Side-chain choices in an antibody against the UvrC GIY-YIG domain

Our target is the GIY-YIG domain of UvrABC system protein C, a DNA repair protein, from Limosilactobacillus reuteri. The site spans two helical stretches, neighbouring strands and a short loop. Every structure here is computed, and every change in binding is a prediction, not a measurement.

The target sequence: DKPGCYLMKNINDQIIYVGKAKNLKNRVRSYFKSSHTGKVAKMVSEVADFETIVTSTNKESFLLEITLIQKHQPYFNI

The starting antibody Fv: VH: QVQLVQSGAEVKKPGASVKVSCKASGYTFTSKNIHWVRQAPGQGLEWMGYIIPMLSFTKYNEKFRGKATMTSDTSASTAYMELSSLRSDDTAVYYCARRMLHGTSFAYWGQGTTVTVSS VL: DIVMTQSPSTLSASVGDRVTITCKASQDVGKYLAWYQQKPGKAPKLLISDATKLQSGVPSRFSGSGSGTEFTLTISSLQPDDFATYFCQQSKSLPFTFGQGTKLEIK

In silico complex, binder last:
């Protein structure tokens, strides 16, 4: 319901994917509402937790996403 | 402060079912998973599985698949675990637990719910 | 499943003693290892996370060490409040598994 970034975490609390959204709640839930194949299905199967960071604007969420991807090098962002 | 408060002790006959509740407070209920752990009398601890409340998604220890059903009610900030077809070897204390905010260890535990199955 | 084996299963000690408890994993669990204290009728209490990280409110006489497959919990100077059962637990992979416990008794 707010813009920002989400960090998907596996069972070991490791960040495995970083993304951004205009509505964080809707975006995160959408990954679990439909069937997926390949890399996305693998990612969904590994998710055991997540973290969100709310931003003031969509532009800030874009910049934050880039920073987080560079910092954490999440497996599924490759 | 995070608290997990469980429902009271239950005495059941073999073949019955029981539903244990775990009410969470002190944090956003949908932000962290609730895990369930059992401890048979005089025994160690066994991890049973977890639920992701935001998604109503569960992961079970295969030992308990078919025995345990984990659910949640996000409006009540409460997780549930139902045990079906109870047998005497289901007699145990059942704990709900939540992991640390950043880490993999169980920092928060309910007080435990004793389930006794006897004829 | 990763088997966690604790030794000893029972340990008798006196107030003031230095005690160590060992936990061995059947597979490499890295640093994904926790130590818990449990007193009769009570839920487990987290003492150590990530093999070595002391939890807030836990006395500094408790320490953890190790990585991979072998871990130790040390109590440098045993106090009356420390008589309890201690469990290790790996969180590297599902299913999470616990050691069988070490009961620490007053001599």
């Amino acid at each position: 319901d707010k813009p920002g970034c989400y960090l998907m975490k596996n069972i070991n609390d490791q960040i495995i994917y970083v993304g951004k959204a205009k509505n964080l709640k809707n975006r995160v839930r959408s990954y679990f509402k439909s069937s997926h194949t390949g890399k996305v299905a693998k990612m969904v199967s590994e998710v055991a937790d997540f973290e969100t960071i709310v931003t003031s604007t969509n532009k800030e969420s874009f910049l934050l996403e880039i920073t987080l991807i560079q910092k954490h090098q999440p497996y599924f962002n490759i | 402060q995070v608290q997990l408060v469980q429902s009271g002790a239950e005495v059941k006959k073999p073949g019955a079912s029981v539903k244990v509740s775990c009410k969470a407070s002190g944090y956003t209920f949908t932000s962290k998973n609730i895990h369930w752990v059992r401890q048979a009398p005089g025994q160690g601890l066994e991890w049973m599985g977890y639920i992701i409340p935001m998604l109503s998604f569960t992961k079970y220890n295969e030992k308990f698949r078919g025995k345990a059903t984990m659910t949640s009610d996000t409006s009540a900030s409460t997780a549930y675990m139902e045990l079906s077809s109870l047998r005497s070897d289901d007699t145990a204390v059942y704990y709900c637990a939540r992991r640390m905010l950043h880490g993999t260890s169980f920092a928060y535990w309910g007080q435990g719910t004793t389930v006794t199955v006897s004829s | 499943d990763i088997v966690m084996t604790q030794s000893p299963s029972t340990l008798s000690a006196s107030v003031g003693d230095r005690v160590t408890i060992t936990c061995k994993a059947s597979q490499d669990v890295g640093k994904y290892l926790a130590w818990y204290q449990q007193k009769p009728g009570k839920a487990p209490k987290l003492l150590i996370s990530d093999a070595t990280k002391l939890q807030s409110g836990v006395p500094s006489r408790f320490s953890g060490s190790g990585s991979g497959t072998e871990f130790t919990l040390t109590i440098s100077s045993l106090q009356p409040d420390d008589f309890a059962t201690y469990f290790c637990q790996q969180s590297k992979s599902l299913p999470f598994t616990f050691g069988q416990g070490t009961k620490l008794e007053i001599k």

Numbering is sequential along each chain. Antibody residues carry a VH or VL label, and unlabelled residues are the target's. At the start, the first two VH binding loops meet the helices and the strand around Asp49, while the third joins VL at the loop around Asn12. Each trial modifies the best design so far, the parent.

Trial 1 combines VH I52L, VH L55F and VL S91A. In the parent, VH Ile52 grazes Ala48, VH Leu55 rests on Arg29 and Phe32, and the VL Ser91 backbone hydrogen-bonds to Asn12. Predicted binding is about the same, so the parent stays. VH Leu52 meets Asp49 and VH Phe55 adds Val28 and Phe50, to no net benefit. VL Ala91 keeps the backbone bond, which needs no serine hydroxyl.

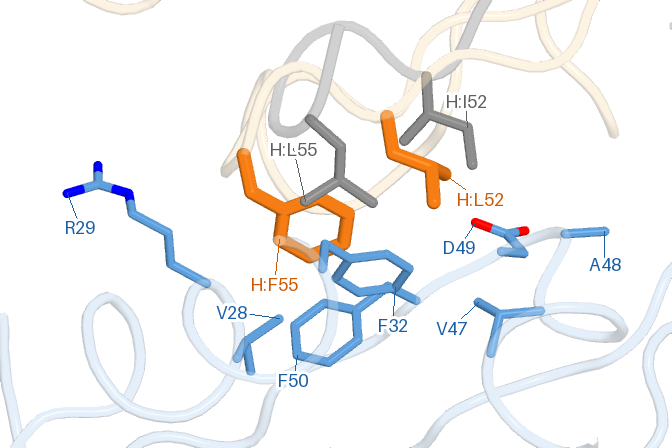
VH L55F and I52L near Phe32, Asp49 and Phe50, with old side chains gray, new ones orange and target residues blue. In every panel, a dashed line is a polar contact in that particular model; the text goes by what most predictions agree on, which may be fewer bonds.

Trial 2 makes VH K32Y, VL Y32S and VL S91Y. VH Lys32 forms a salt bridge with Asp49, and both VL residues contact Asn12. The variant underperforms badly in silico. It cannot be placed reliably on the target, so we can only suspect that disturbing both areas at once is too costly.

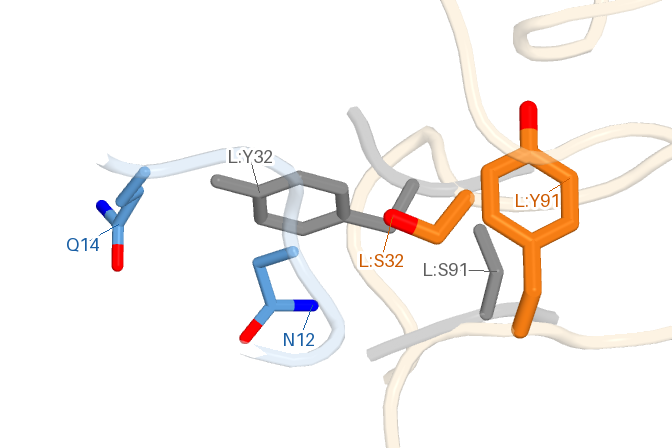
VL S91Y and Y32S beside Asn12 and Gln14.

Trial 3 brings VH Y50W, VL Y32R and VL L94W. VH Tyr50 skims Ile11, Val47 and Ala48, while VL Tyr32 lies against Asn12 and VL Leu94 against Ile11. The prediction hardly moves. Both tryptophans reach Ala48 and VL Arg32 hydrogen-bonds to Asn12, but the VL backbone bonds to Asn12 disappear. Gains and losses may cancel.

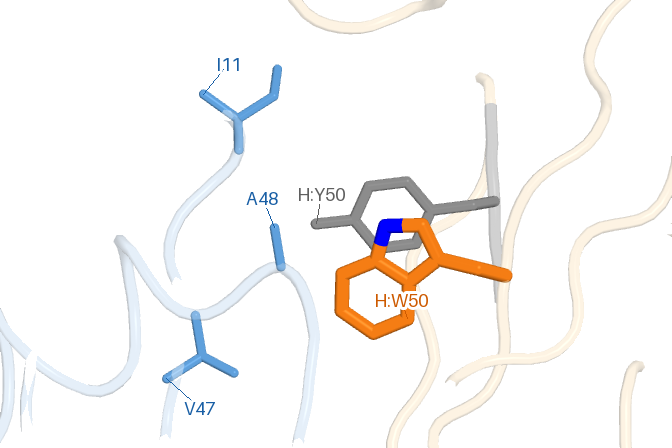
VH Y50W beside Ile11, Val47 and Ala48.

Trial 4 makes VH T30D, K32Y and I52L, at residues that respectively brush Phe50, pair with Asp49 and graze Ala48. This design is predicted to bind more weakly. VH Asp30 gains a salt bridge to Lys25 and VH Leu52 meets Phe50, but VH Tyr32 scarcely reaches Asp49. Both variants with this tyrosine fall behind, which suggests the lysine's charge matters, though neither isolates it.

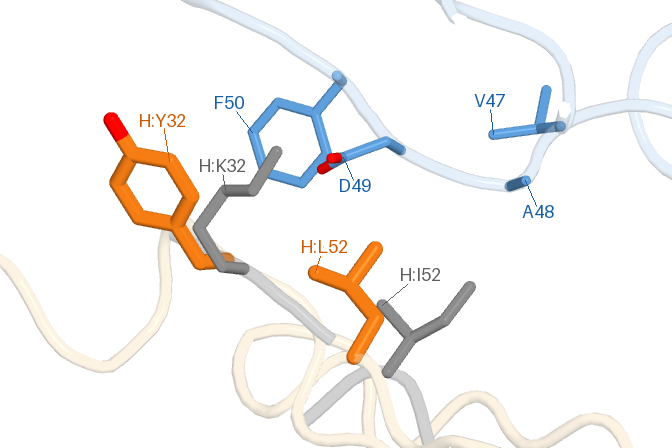
VH K32Y and I52L along Val47, Ala48, Asp49 and Phe50.

Trial 5 is a single replacement, VH M54L, where methionine lies against Val28 and Phe50. It comes out level with the parent in silico. Leucine keeps Val28, trades Phe50 for Lys25 and bonds through its backbone to Arg29. Either medium-sized hydrophobic side chain seems adequate.

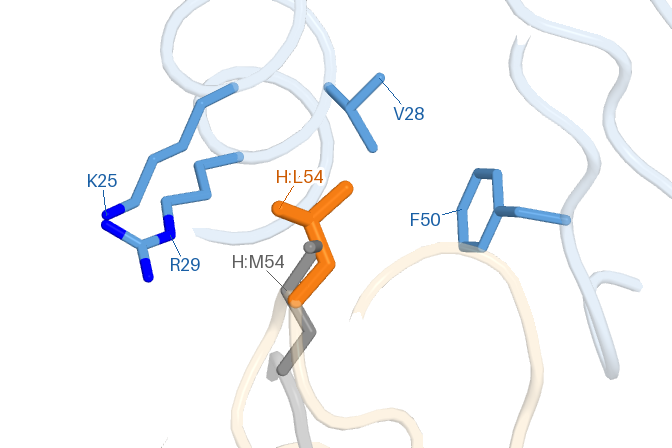
VH M54L among Lys25, Val28, Arg29 and Phe50.

Trial 6 combines VH S31F, N33S and I52L. VH Ser31 only brushes Asp49 and Phe50, VH Asn33 hydrogen-bonds to the Ala48 backbone, and VH Ile52 grazes Ala48. The variant is predicted to bind far more tightly and becomes the parent.

VH Phe31 now lies against Tyr6, Phe50 and Thr52, and its backbone pairs with that of Phe50. VH Ser33 hydrogen-bonds to Ala48 and Asp49, while VH Leu52 covers Val47, Ala48 and Phe50. Backbone pairing along the strand, sheltered by hydrophobic side chains, plausibly explains the gain. No replacement can take sole credit, and VH I52L has already appeared twice without an overall benefit.

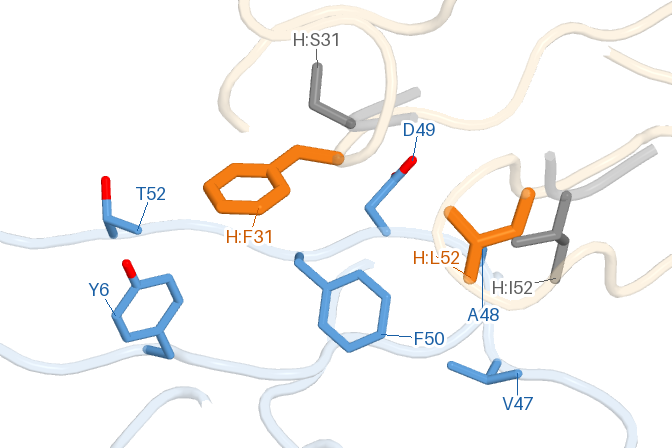
VH S31F and I52L with Tyr6, Val47, Ala48, Phe50 and Thr52.

Trial 7 makes VH T30E and F57K. The threonine has no lasting contact, and the phenylalanine touches Phe32, Ser45 and Val47. The pair outperforms the parent in silico and is carried forward. VH Glu30 forms a salt bridge with Lys25, and VH Lys57 hydrogen-bonds to the backbone of Val44, Ser45 and Val47. Carbonyls exposed at a helix end suit a positive side chain, so either replacement could contribute.

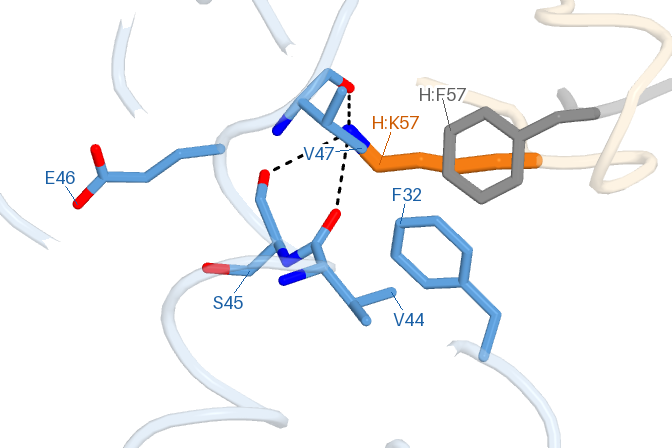
VH F57K near Phe32, Val44, Ser45 and Val47.

Trial 8 tries VH F106L, VL V29I and VL F96W. Of the old residues, only VL Phe96 steadily touches the target, at Ile11. Computed binding is essentially unchanged. Tryptophan also sits on Ile11 and the other two stay off the target, so the interface probably feels little difference.

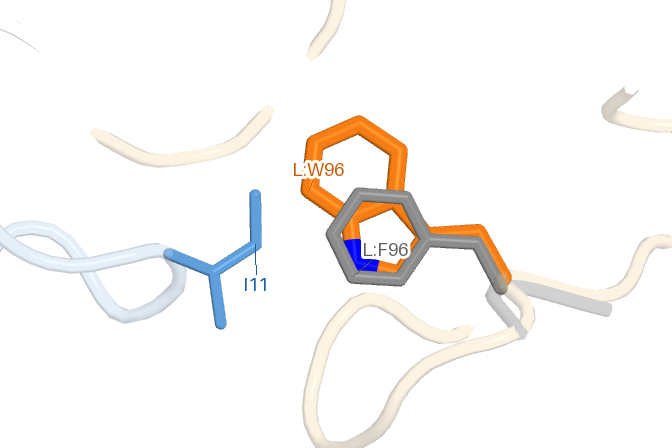
VL F96W next to Ile11.

Trial 9 pairs VH M54Y with VL K92S. The methionine now touches Val28, Arg29 and Phe50, and the lysine's backbone bonds to Asn12. The result is a tie in silico. VH Tyr54 keeps that packing and hydrogen-bonds to the Lys25 and Arg29 backbones, while VL Ser92 retains its bond. The added bonds may merely repay the cost of displacing water.

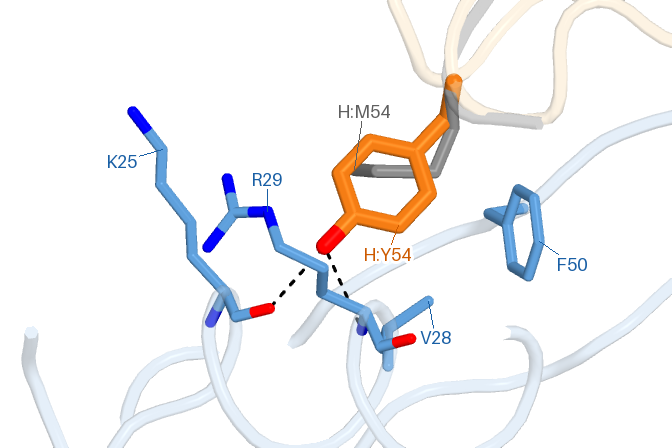
VH M54Y among Lys25, Val28, Arg29 and Phe50.

Trial 10 takes VL V29I alone, at a valine with no persistent target contact. Predicted binding holds steady. Isoleucine makes no such contact either, so its extra carbon presumably matters little.

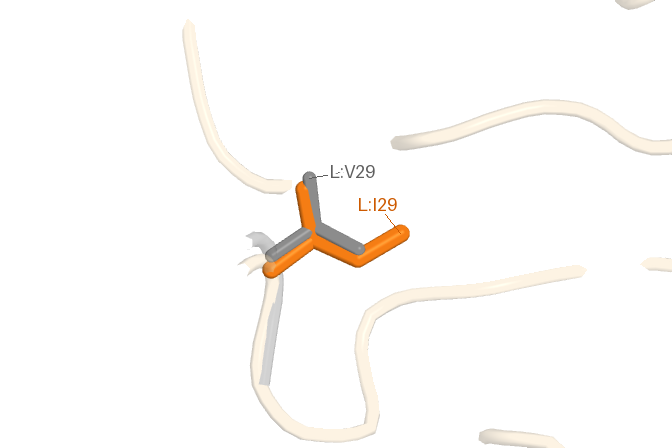
VL V29I, with no target residue close enough to draw.

Trial 11 is VH L55W, where leucine currently touches Phe32 and Phe50. The variant is predicted to bind more tightly and takes over as parent. Tryptophan keeps both partners, adds Met8, Tyr31, Val44 and Val47, and hydrogen-bonds to the Val28 backbone. This gain belongs to one replacement. The broad indole ring probably fills a hydrophobic hollow between helices and strands, with its NH offering a donor that leucine lacks.

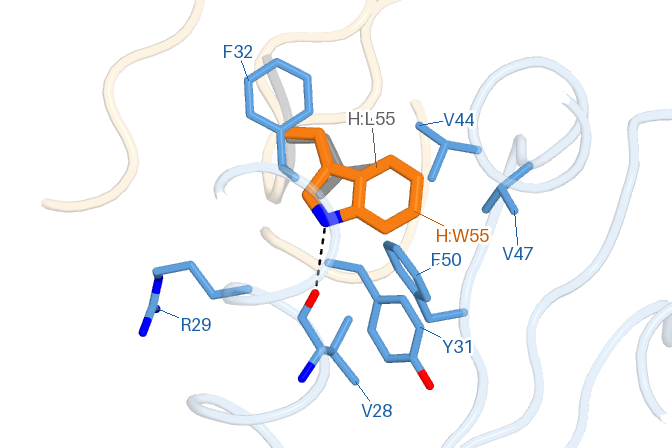
VH L55W among Val28, Tyr31, Phe32, Val44, Val47 and Phe50.

Trial 12 makes VL K92I, at the lysine whose backbone bonds to Asn12. The design matches the parent in silico. Isoleucine preserves the bond, as serine does, suggesting that the main chain does the work here.

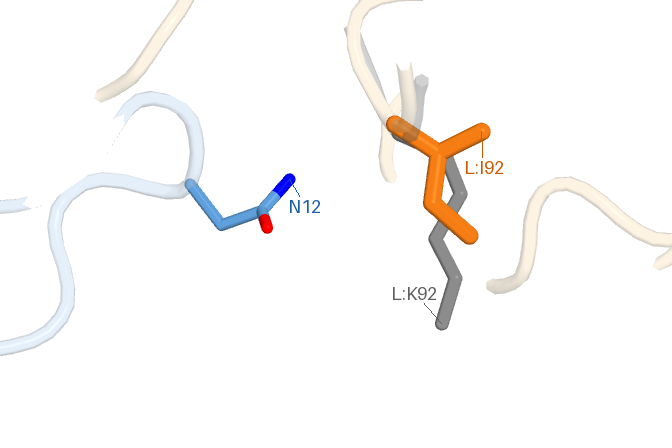
VL K92I next to Asn12.

Trial 13 combines VH W55F and VL F96W, changing the tryptophan amid the hydrophobic cluster and the phenylalanine on Ile11. It underperforms in silico. VH Phe55 holds only Phe32 and Phe50 and loses the Val28 bond, and the VH Glu30 salt bridge also goes. VL Trp96 still meets Ile11, so the smaller VH ring is the likelier cause.

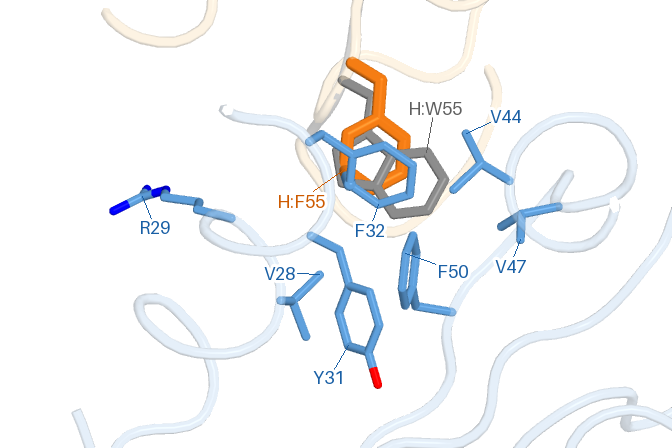
VH W55F among Val28, Tyr31, Phe32, Val44, Val47 and Phe50.

Trial 14 isolates VL F96W, again replacing the ring on Ile11. There is no appreciable change in predicted binding. Either aromatic residue covers Ile11, which supports attributing the previous loss to VH W55F.

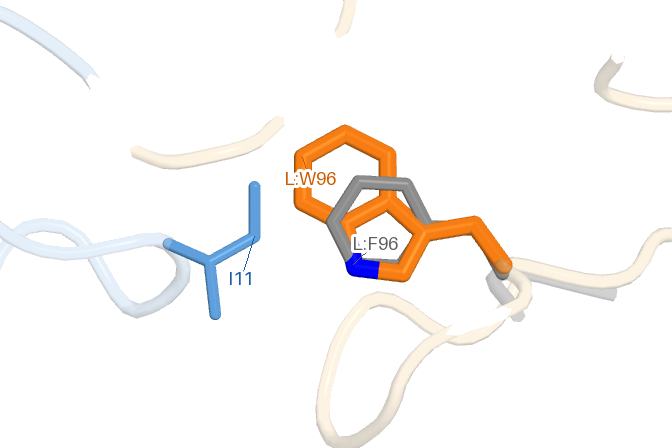
VL F96W shown with Ile11.

Trial 15 makes VH W55M, at the tryptophan that spans the cluster and bonds to Val28. The variant is predicted to bind more weakly. Methionine reaches Phe32, Val44, Val47 and Phe50, but gives up Met8, Tyr31 and the hydrogen bond. A flexible hydrophobic chain apparently cannot match the indole's breadth and donor together.

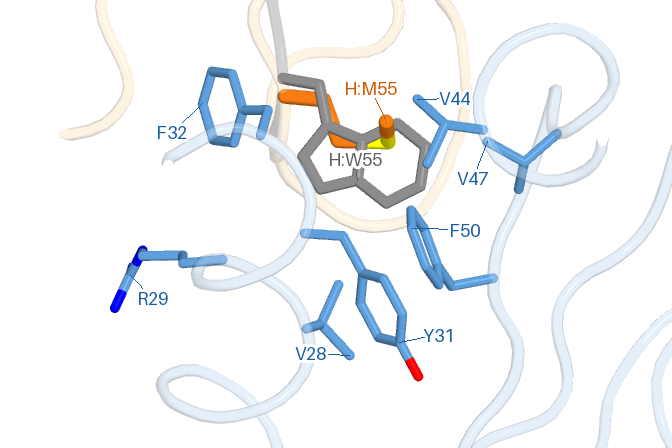
VH W55M among Val28, Tyr31, Phe32, Val44, Val47 and Phe50.

Trial 16 brings VH K57A and G103E. The lysine bonds to the Ser45 and Val47 backbones, and the glycine's backbone bonds to Asp13. Together the replacements underperform in silico. VH Ala57 loses hold of the target, and VH Glu103 hardly meets Asp13. Lost hydrogen bonds at either position could be responsible, as could placing one acid near another.

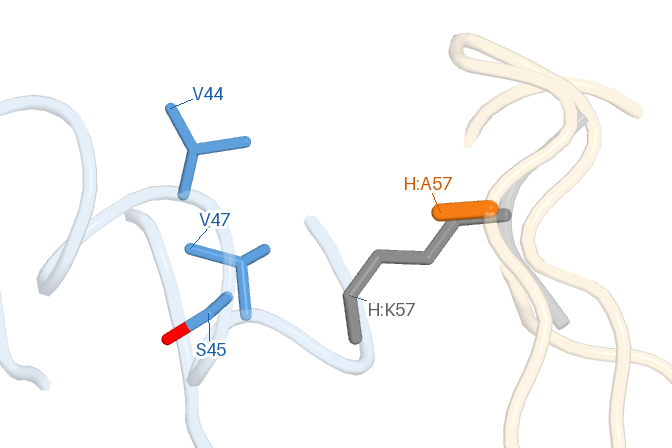
VH K57A near Val44, Ser45 and Val47.

Trial 17 makes VH M54W, L101Y and G103N. The methionine rests on Val28, Arg29 and Phe50, the leucine skims Lys9 and Asp13, and the glycine bonds to Asp13. This design is predicted to bind far more weakly. VH Trp54 adds Lys25 and the VH Tyr101 backbone bonds to Lys9, but VH Asn103 loses the Asp13 bond and VH Arg99 its salt bridge to Asp49. Glycine may permit a loop shape that both glutamate and asparagine disturb, although the contacts do not fully explain so large a drop.

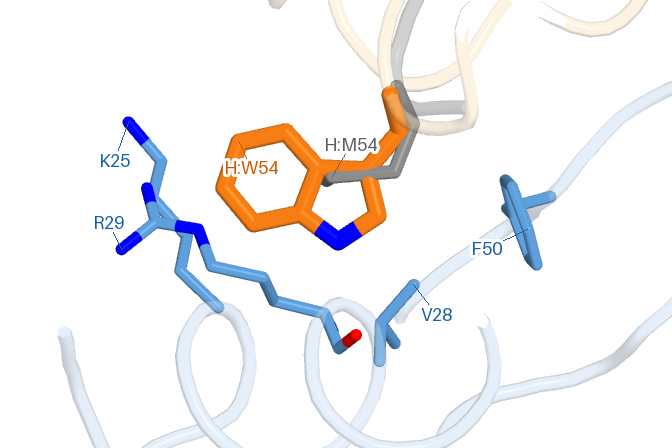
VH M54W among Lys25, Val28, Arg29 and Phe50.

Trial 18 combines VH K57F, VH M100K and VL S93N. VH Lys57 bonds to the backbone at Ser45 and Val47, VH Met100 has no stable contact, and VL Ser93 brushes Ile11. The variant underperforms the parent in silico. VH Phe57 leans on Phe32 and Ser45 without those bonds, while the other two positions gain no contact. Alongside trial 16, this points to a preference for lysine, though it is never tested alone.

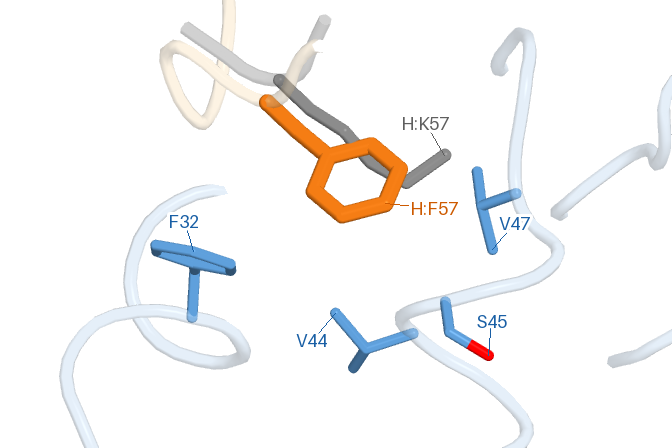
VH K57F near Phe32, Val44, Ser45 and Val47.

The best design overall is that of trial 11, predicted to bind far more tightly than the start. It carries VH T30E, S31F, N33S, I52L, L55W and F57K, with VL unchanged.

Its sequence: VH: QVQLVQSGAEVKKPGASVKVSCKASGYTFEFKSIHWVRQAPGQGLEWMGYILPMWSKTKYNEKFRGKATMTSDTSASTAYMELSSLRSDDTAVYYCARRMLHGTSFAYWGQGTTVTVSS VL: DIVMTQSPSTLSASVGDRVTITCKASQDVGKYLAWYQQKPGKAPKLLISDATKLQSGVPSRFSGSGSGTEFTLTISSLQPDDFATYFCQQSKSLPFTFGQGTKLEIK

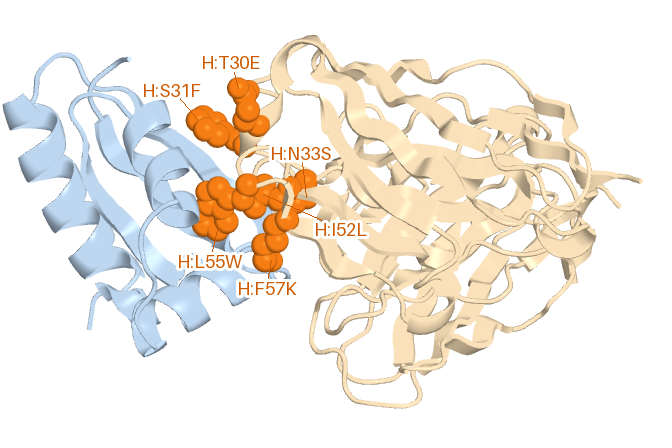
The whole final complex, with the target pale blue, the antibody pale orange and side chains that differ from the start as orange spheres.

So what does this target want? The predictions most clearly favor tryptophan at VH 55, covering the hydrophobic cluster and bonding to the Val28 backbone. Along the strand they favor, as a group, an aromatic ring at VH 31, a small polar residue at VH 33 and leucine at VH 52. Around that core, combined replacements point to an acid at VH 30 for Lys25, a lysine at VH 32 for Asp49 and another at VH 57 for the backbone near Ser45.

The predictions leave more freedom at VH 54, which accepts leucine or tyrosine, at VL 96, where either tested ring covers Ile11, and at VL 92, which holds Asn12 through its backbone. They argue against shrinking VH Trp55 and, less directly, against removing either of those VH lysines, giving VH Gly103 a side chain, or disturbing the Asp49 and Asn12 contacts together.